Client: The target is an EthD domain-containing protein from Alphaproteobacteria.

Target sequence: MFKAVCLLKRRPGMSFEEFVEYYETNHRKLGEKWLNGPTRYVRRYLHPVNNPVSGETPELDYDVLTEMWFETREAFDVAMAALSRPEAAQEILEDEVKLFDRSKISLCWIEERESDLR

Starting nanobody, numbered sequentially: QVQLVESGGGLVQAGGSLRLSCAASGSLVEYATMGWYRQAPGKQRELVAAINEFGRTNYADSVKGRFTISRDNAKNTVYLQMNSLKPGDTAVYYCNLKLQISLGEADYWGQGTQVTVSS

Predicted complex (target, then binder):
Amino acid sequence: MFKAVCLLKRRPGMSFEEFVEYYETNHRKLGEKWLNGPTRYVRRYLHPVNNPVSGETPELDYDVLTEMWFETREAFDVAMAALSRPEAAQEILEDEVKLFDRSKISLCWIEERESDLR
Amino acid sequence: QVQLVESGGGLVQAGGSLRLSCAASGSLVEYATMGWYRQAPGKQRELVAAINEFGRTNYADSVKGRFTISRDNAKNTVYLQMNSLKPGDTAVYYCNLKLQISLGEADYWGQGTQVTVSS
């Protein structure tokens, strides 16, 4: 299983509620349309908690972890090649400028180390 | 398709200057990080300079102060001004376009242009 994650921040001037609404009603559908062959496509919205030492609830650098899972690294590479088609990338970019702070888009993959709790 | 066409390479004496150009075709260039990589014989390809869609630049330590990257979005072109050239700068220089979007990334390469610096 190859697990990619995009770390994403809403654009300046957008409330968190507006962000979730737009993402789930508009941008999510573009992901479903253009993302080739994921086994999972999940938006994990982050809600900061009050820091009891500082007494503050911090402004996080990201509002959402968008996970995209693929059976193999090769399947992920095929999906990235499909996104390189001008029509796909163009439609996604035109929508994401309405939603994200593009200066904060980060892509990474997940290396997991799981404990045995049995 | 995104196509990248490099130009401006050639033979130059040490201490001289060259300006590399990379013309990109396609509507996605304004959102891209564009850059130059180089590969000398027997070495791995290395980053020389990059400029992102916001105009922020990054340079390899070996070229800081000598090379300047710039972009002209109206012409979809990125430039590398190479001054005070040294024999160690001899390499094939490749134009690169990286497009990072909310669903992944795309990566495009030119065919390369030879830069040879004679002593």

Consultant: All structures and effects on binding here are a model's predictions, presumably reasonable guesses, and not measurements.

Client: In the first round, is A106K bad news for predicted binding?

Consultant: Yes, it's bad news. In CDR3, A106 rests against target S84, whereas lysine only grazes target P86 and the pose shifts. The long, charged side chain probably fits less well here. The starting design stays as the template that mutations build on.

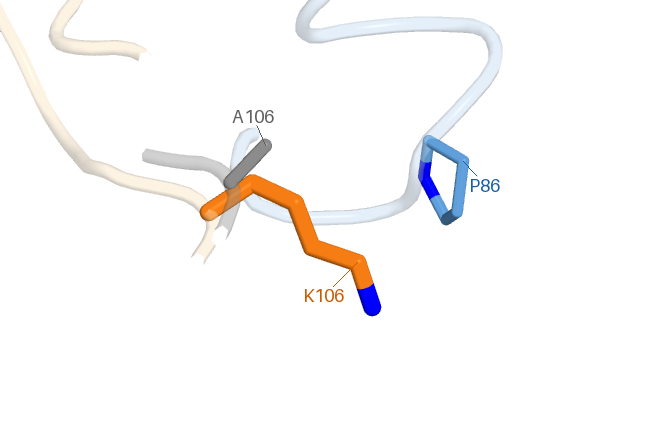
A106K near target P86, with the old binder overlaid on the new pose; close-ups show old side chains gray, new ones orange and target residues blue. These views use one predicted model apiece and draw its polar contacts as dashes; only those that persist from model to model count as bonds in the text.

Client: Is predicted binding preserved, improved or reduced following Y31L?

Consultant: Reduced. This CDR1 tyrosine lies against target L93 and R102. Leucine keeps the L93 contact and a backbone hydrogen bond to R102, but no longer packs against the arginine, which may prefer a broad aromatic ring.

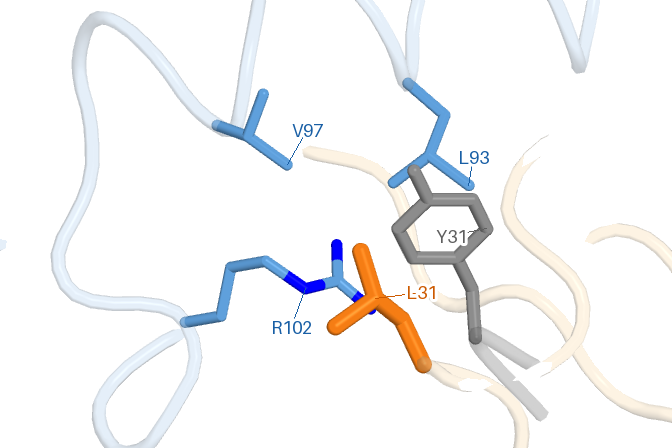
Y31L with target L93, V97 and R102.

Client: How is modelled binding affected by L28M+G104D?

Consultant: Very negatively, and no reliable pose emerges. L28 in CDR1 normally touches target A89 and Q90, while G104 in CDR3 sits near target C6, M80, L83 and L107. Aspartate could be costly in those nonpolar surroundings, but the two mutations aren't separated.

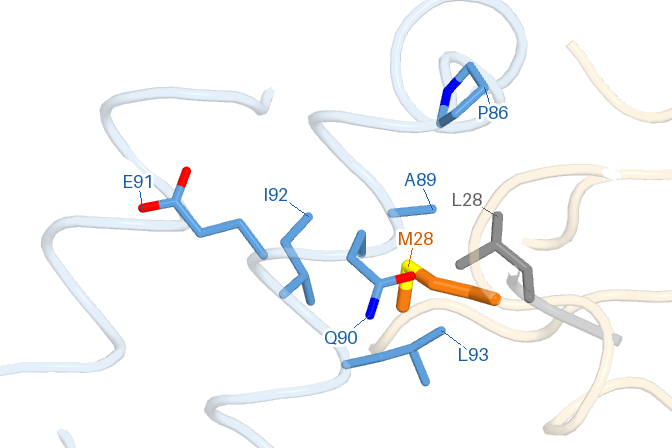
L28M overlaid on the earlier pose, with target A89, Q90 and L93.

Client: Is Y31L+F54Y predicted to bind more strongly or weakly than the template?

Consultant: More weakly. L31 touches only target L93, losing both links to R102. In CDR2, F54 leans on target R102 and S103, which tyrosine merely brushes. Since Y31L is unfavorable alone, the extra hydroxyl's own effect is unclear.

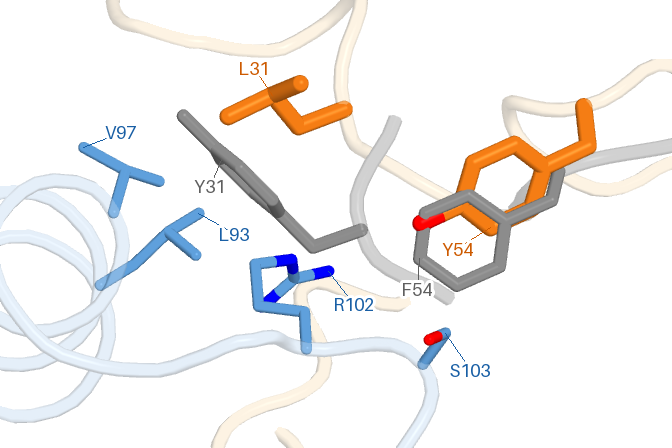
Y31L+F54Y with target L93, V97, R102 and S103.

Client: Is I101L+S102W+G104E bad news for predicted binding?

Consultant: Yes, very bad, leaving no trustworthy pose. In the template's CDR3, I101 contacts target I92, L93 and E96, and S102 hydrogen-bonds to target H27 and E96. Tryptophan may crowd that small polar site, and glutamate puts charge at 104, but no single culprit is established.

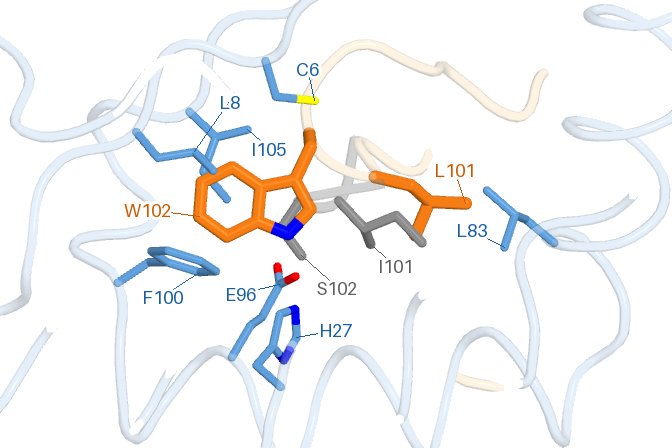
I101L and S102W overlaid on the earlier pose, with target H27, E96 and F100.

Client: Does L103M+G104A preserve, improve or reduce predicted binding?

Consultant: It improves it, and this becomes the template. L103 touches target G31, Y41 and I92; methionine instead reaches target C6, M68, M80 and L83. Alanine also settles against L83, which glycine only skims. The pair plausibly fills this hydrophobic pocket better, even though binder Y31 loses its contacts with target R102.

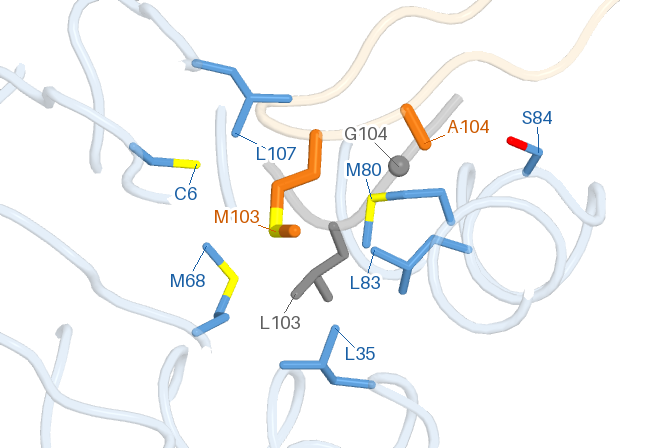
L103M+G104A with target C6, M68, M80 and L83, the old binder overlaid on the new pose.

Client: How does Y31W+I101L+Y108T affect modelled binding?

Consultant: It doesn't, really, so the template stays. W31 keeps target V97 and trades L93 for R102. L101 retains target A89, I92 and L93 but loses E96, and T108 in CDR3 gives up tyrosine's contact with target P86. Gains and losses may cancel.

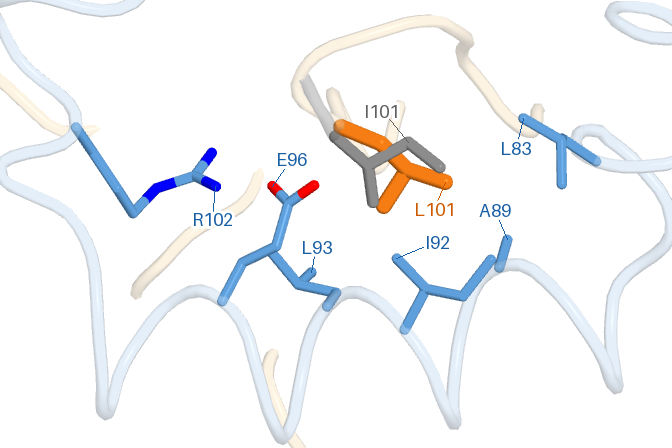
I101L with target A89, I92, L93 and E96.

Client: Is I101T a stronger or weaker predicted binder than the template?

Consultant: Stronger, and it is carried forward. Threonine keeps target A89, I92 and L93 while dropping the E96 contact. Binder L99 and Y108 now engage target Q90 as S27 lets go of it, and A104 gains target S84. A smaller branched side chain may let the loop settle better.

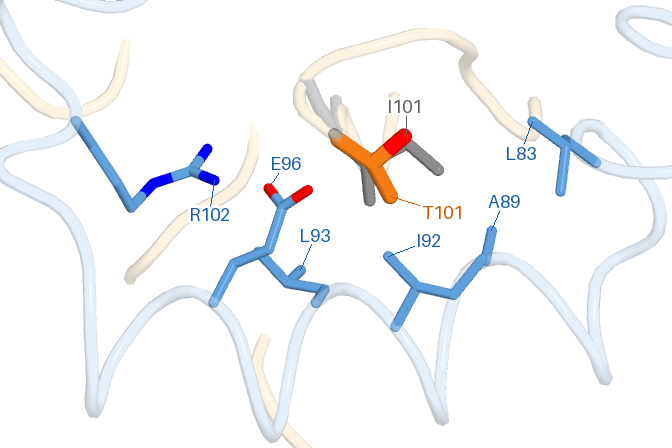
I101T with target A89, I92, L93 and E96.

Client: Is A104V bad news for expected binding?

Consultant: Yes, very bad. Alanine fits against target L83 and S84; valine touches M80 and L83 instead, and binder L28 and L99 lose contacts along the target's Q90 to E94 stretch. Space seems tight here, consistent with the earlier variants carrying aspartate or glutamate.

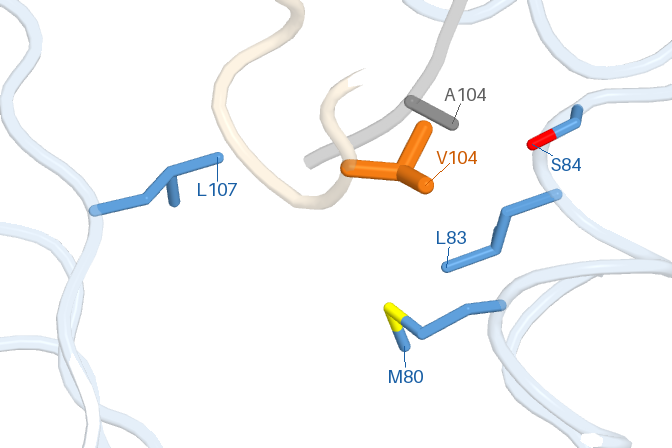
A104V with target M80, L83, S84 and L107.

Client: Following E105S, is predicted binding preserved, improved or reduced?

Consultant: Preserved, with no change of template. This CDR3 position hydrogen-bonds to target S84 through its backbone, which serine does just as glutamate does. The charge appears dispensable.

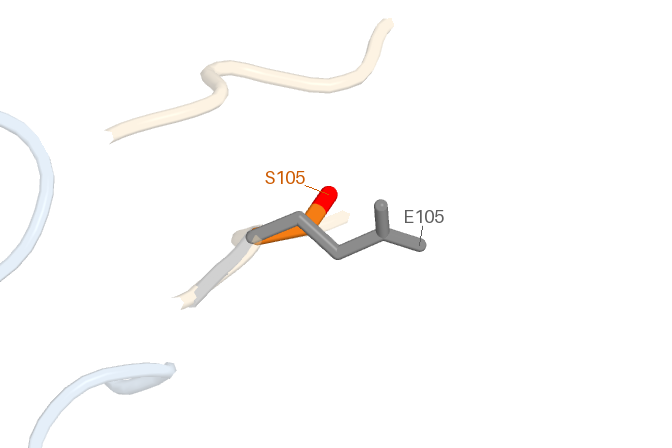
E105S, with no target residue close enough to draw.

Client: How is modelled binding affected by Y31I+S102N+M103N?

Consultant: Very negatively, and the binder adopts a different pose. I31 moves from target L93, V97 and R102 to R11 and K98. N102 touches target D101 instead of bonding to E96, and N103 has no stable partner. A polar amide probably suits methionine's greasy pocket poorly, though all three mutations may contribute.

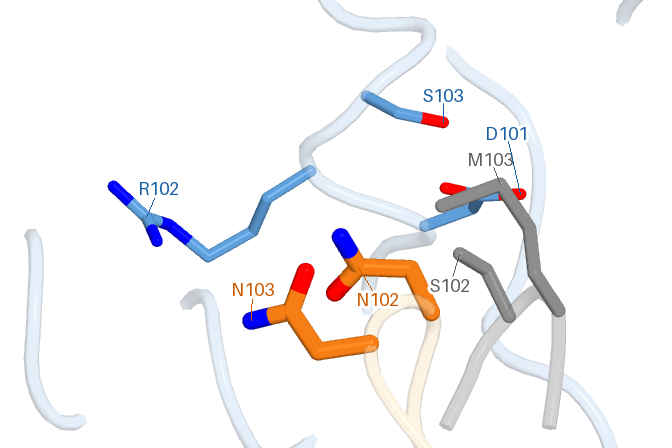
S102N and M103N with target D101, R102 and S103, the old binder overlaid on the new pose.

Client: Is L99F+Q100E+E105P predicted to be stronger or weaker than the template?

Consultant: Much weaker. At CDR3 position 99, phenylalanine keeps target L93 but loses Q90, and binder T101 loses target A89 and L93. The backbone bonds from 100 to target R102 and from 105 to target S84 survive. A bulky ring or rigid proline might distort the loop, but the contacts don't single out a cause.

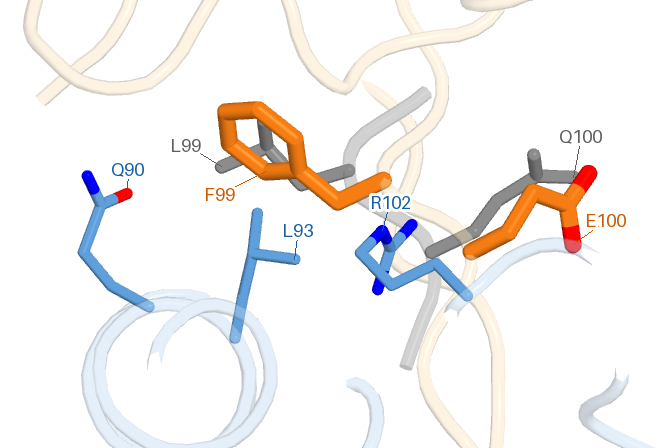
L99F and Q100E with target Q90, L93 and R102.

Client: Is E53R+F54Y+T101P bad news for predicted binding?

Consultant: Yes, very bad. E53 in CDR2 forms a salt bridge with target R102, whereas arginine brings a like charge and finds no lasting contact. Y54 loses R102 too and just grazes target S103. P101 keeps threonine's contacts, so I suspect the CDR2 losses, without being able to clear proline.

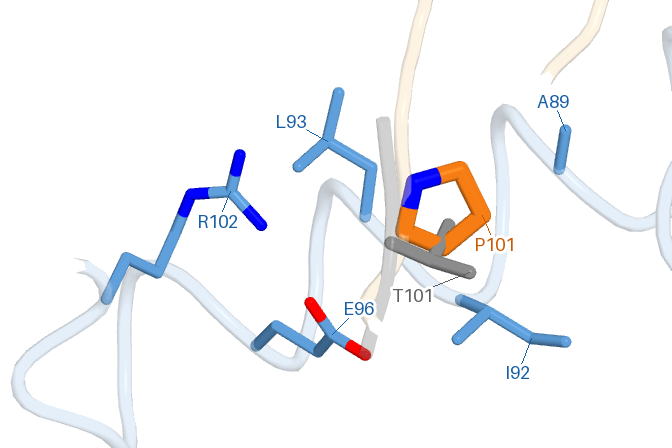
T101P with target A89, I92, L93 and E96.

Client: Is predicted binding preserved, improved or reduced by Q100G+E105S+Y108F?

Consultant: Improved, making this the template. G100 and S105 keep their backbone bonds to target R102 and S84. F108 exchanges tyrosine's hydrogen bond to target Q90 for nonpolar contact with P86, and binder Y31 regains packing on target R102. E105S is neutral alone, so glycine's flexibility or the ring's new position may matter more.

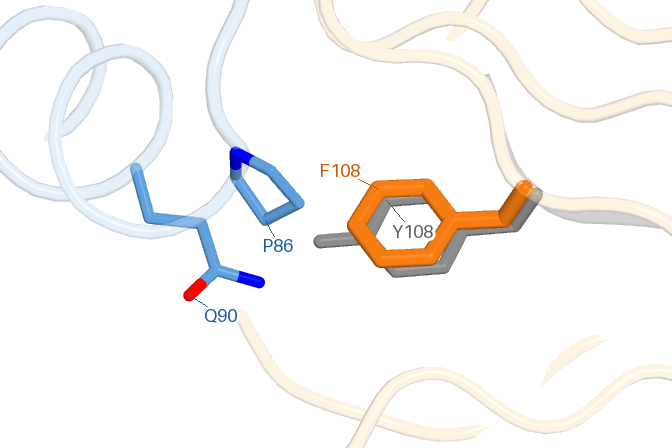
Y108F with target P86 and Q90.

Client: What does S102T+S105N do to modelled binding?

Consultant: It affects it negatively. T102 keeps both hydrogen bonds to target E96 and adds packing against E96 and F100, while N105 keeps the backbone bond to target S84. Binder Y31 slips off target R102. Threonine's extra methyl may crowd the site, but the contacts don't clearly explain the drop.

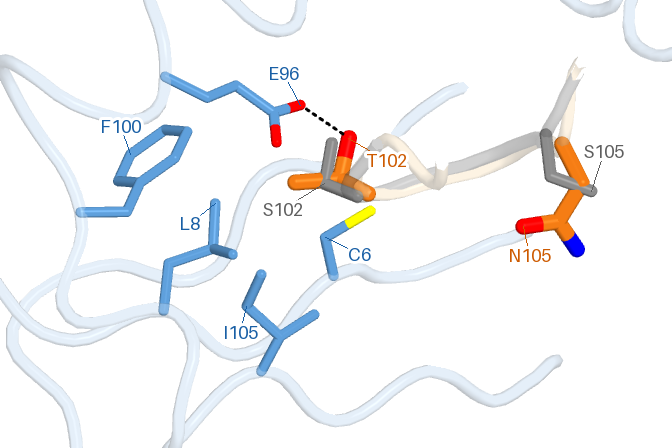
S102T+S105N with target E96, F100 and I105.

Client: Is the L99R variant expected to bind more strongly or weakly than the template?

Consultant: Neither, it's about on par, and leucine stays. Arginine retains target Q90 and L93, adds A89 and hydrogen-bonds to Q90, while binder L28 loses Q90. Its long aliphatic stem can apparently stand in for leucine.

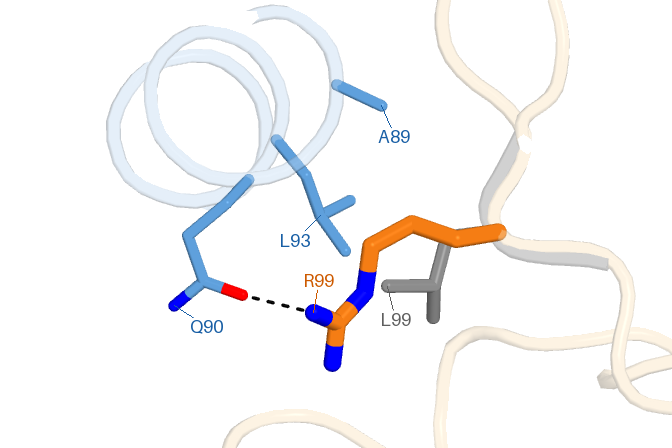
L99R with target A89, Q90 and L93.

Client: Is S105G bad news for predicted binding?

Consultant: No, neither good nor bad, and serine stays. Glycine makes the same backbone bond to target S84, again suggesting that this contact needs no side chain.

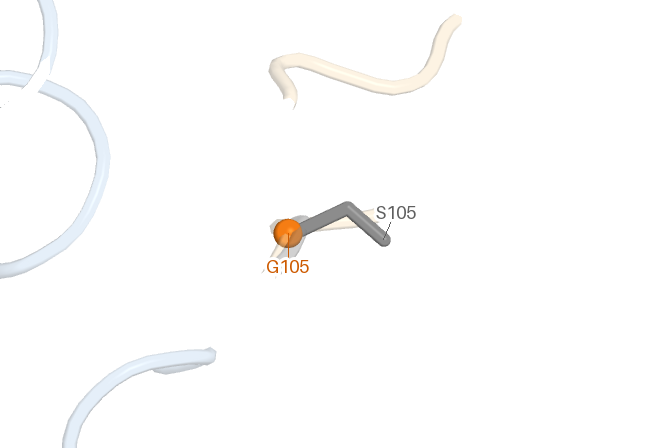
S105G, with no target residue close enough to draw.

Client: Does E53V+F54V+S102D leave predicted binding preserved, improved or reduced?

Consultant: Greatly reduced. The valines lose the salt bridge and packing at target R102 and S103. D102 gains a hydrogen bond to target H27, but sets a negative charge beside target E96, where serine's hydroxyl bonds. Binder M103 also leaves target C6 and M68. Any of these could contribute.

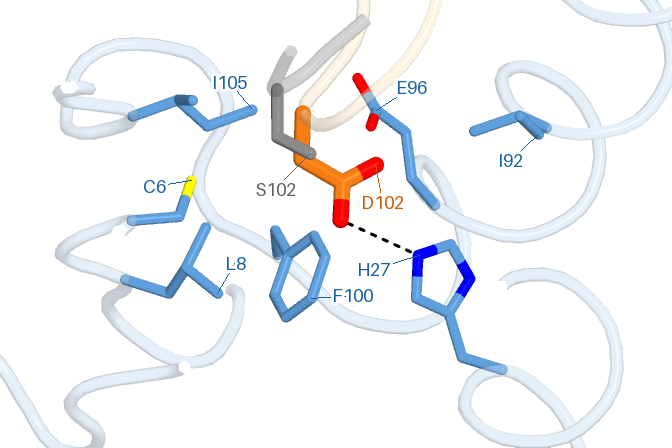
S102D with target H27, E96, F100 and I105.

Client: Which design is best overall?

Consultant: The one carrying Q100G+I101T+L103M+G104A+E105S+Y108F. It is predicted to bind far better than the start, with a confidently modelled interface.

Final sequence: QVQLVESGGGLVQAGGSLRLSCAASGSLVEYATMGWYRQAPGKQRELVAAINEFGRTNYADSVKGRFTISRDNAKNTVYLQMNSLKPGDTAVYYCNLKLGTSMASADFWGQGTQVTVSS

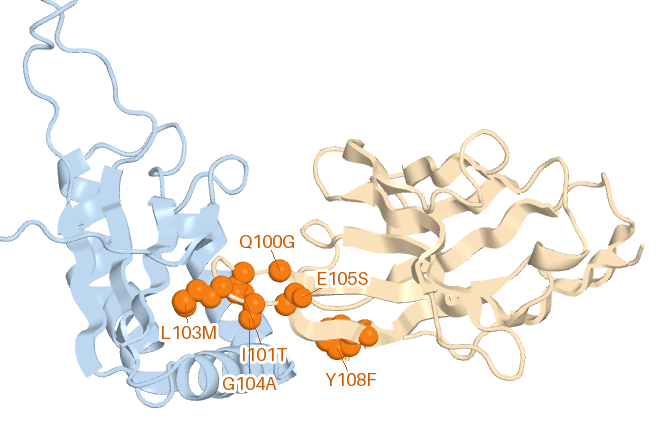
The final complex, target pale blue and binder pale orange, with side chains that differ from the start as orange spheres.

Client: What does this target want from a binder?

Consultant: The predictions favor a closely fitted CDR3: a compact threonine at 101 against target A89, I92 and L93, serine at 102 bonding to target E96, and methionine at 103 with alanine at 104 in the pocket around target M80 and L83. Positions 100 and 105 bond through their backbones and can be small. Leucine or arginine serves at 99, and the best design has phenylalanine at 108 against target P86.

Outside CDR3, they favor an aromatic residue at 31, an acidic E53 and F54 around target R102, with L28 along the helix bearing target L93.

They disfavor valine at 104, lysine at 106 and leucine at 31. On the less certain evidence of combined mutations, they also argue against charge at 104, anything larger than serine at 102, a polar residue at 103 and losing the salt bridge to target R102.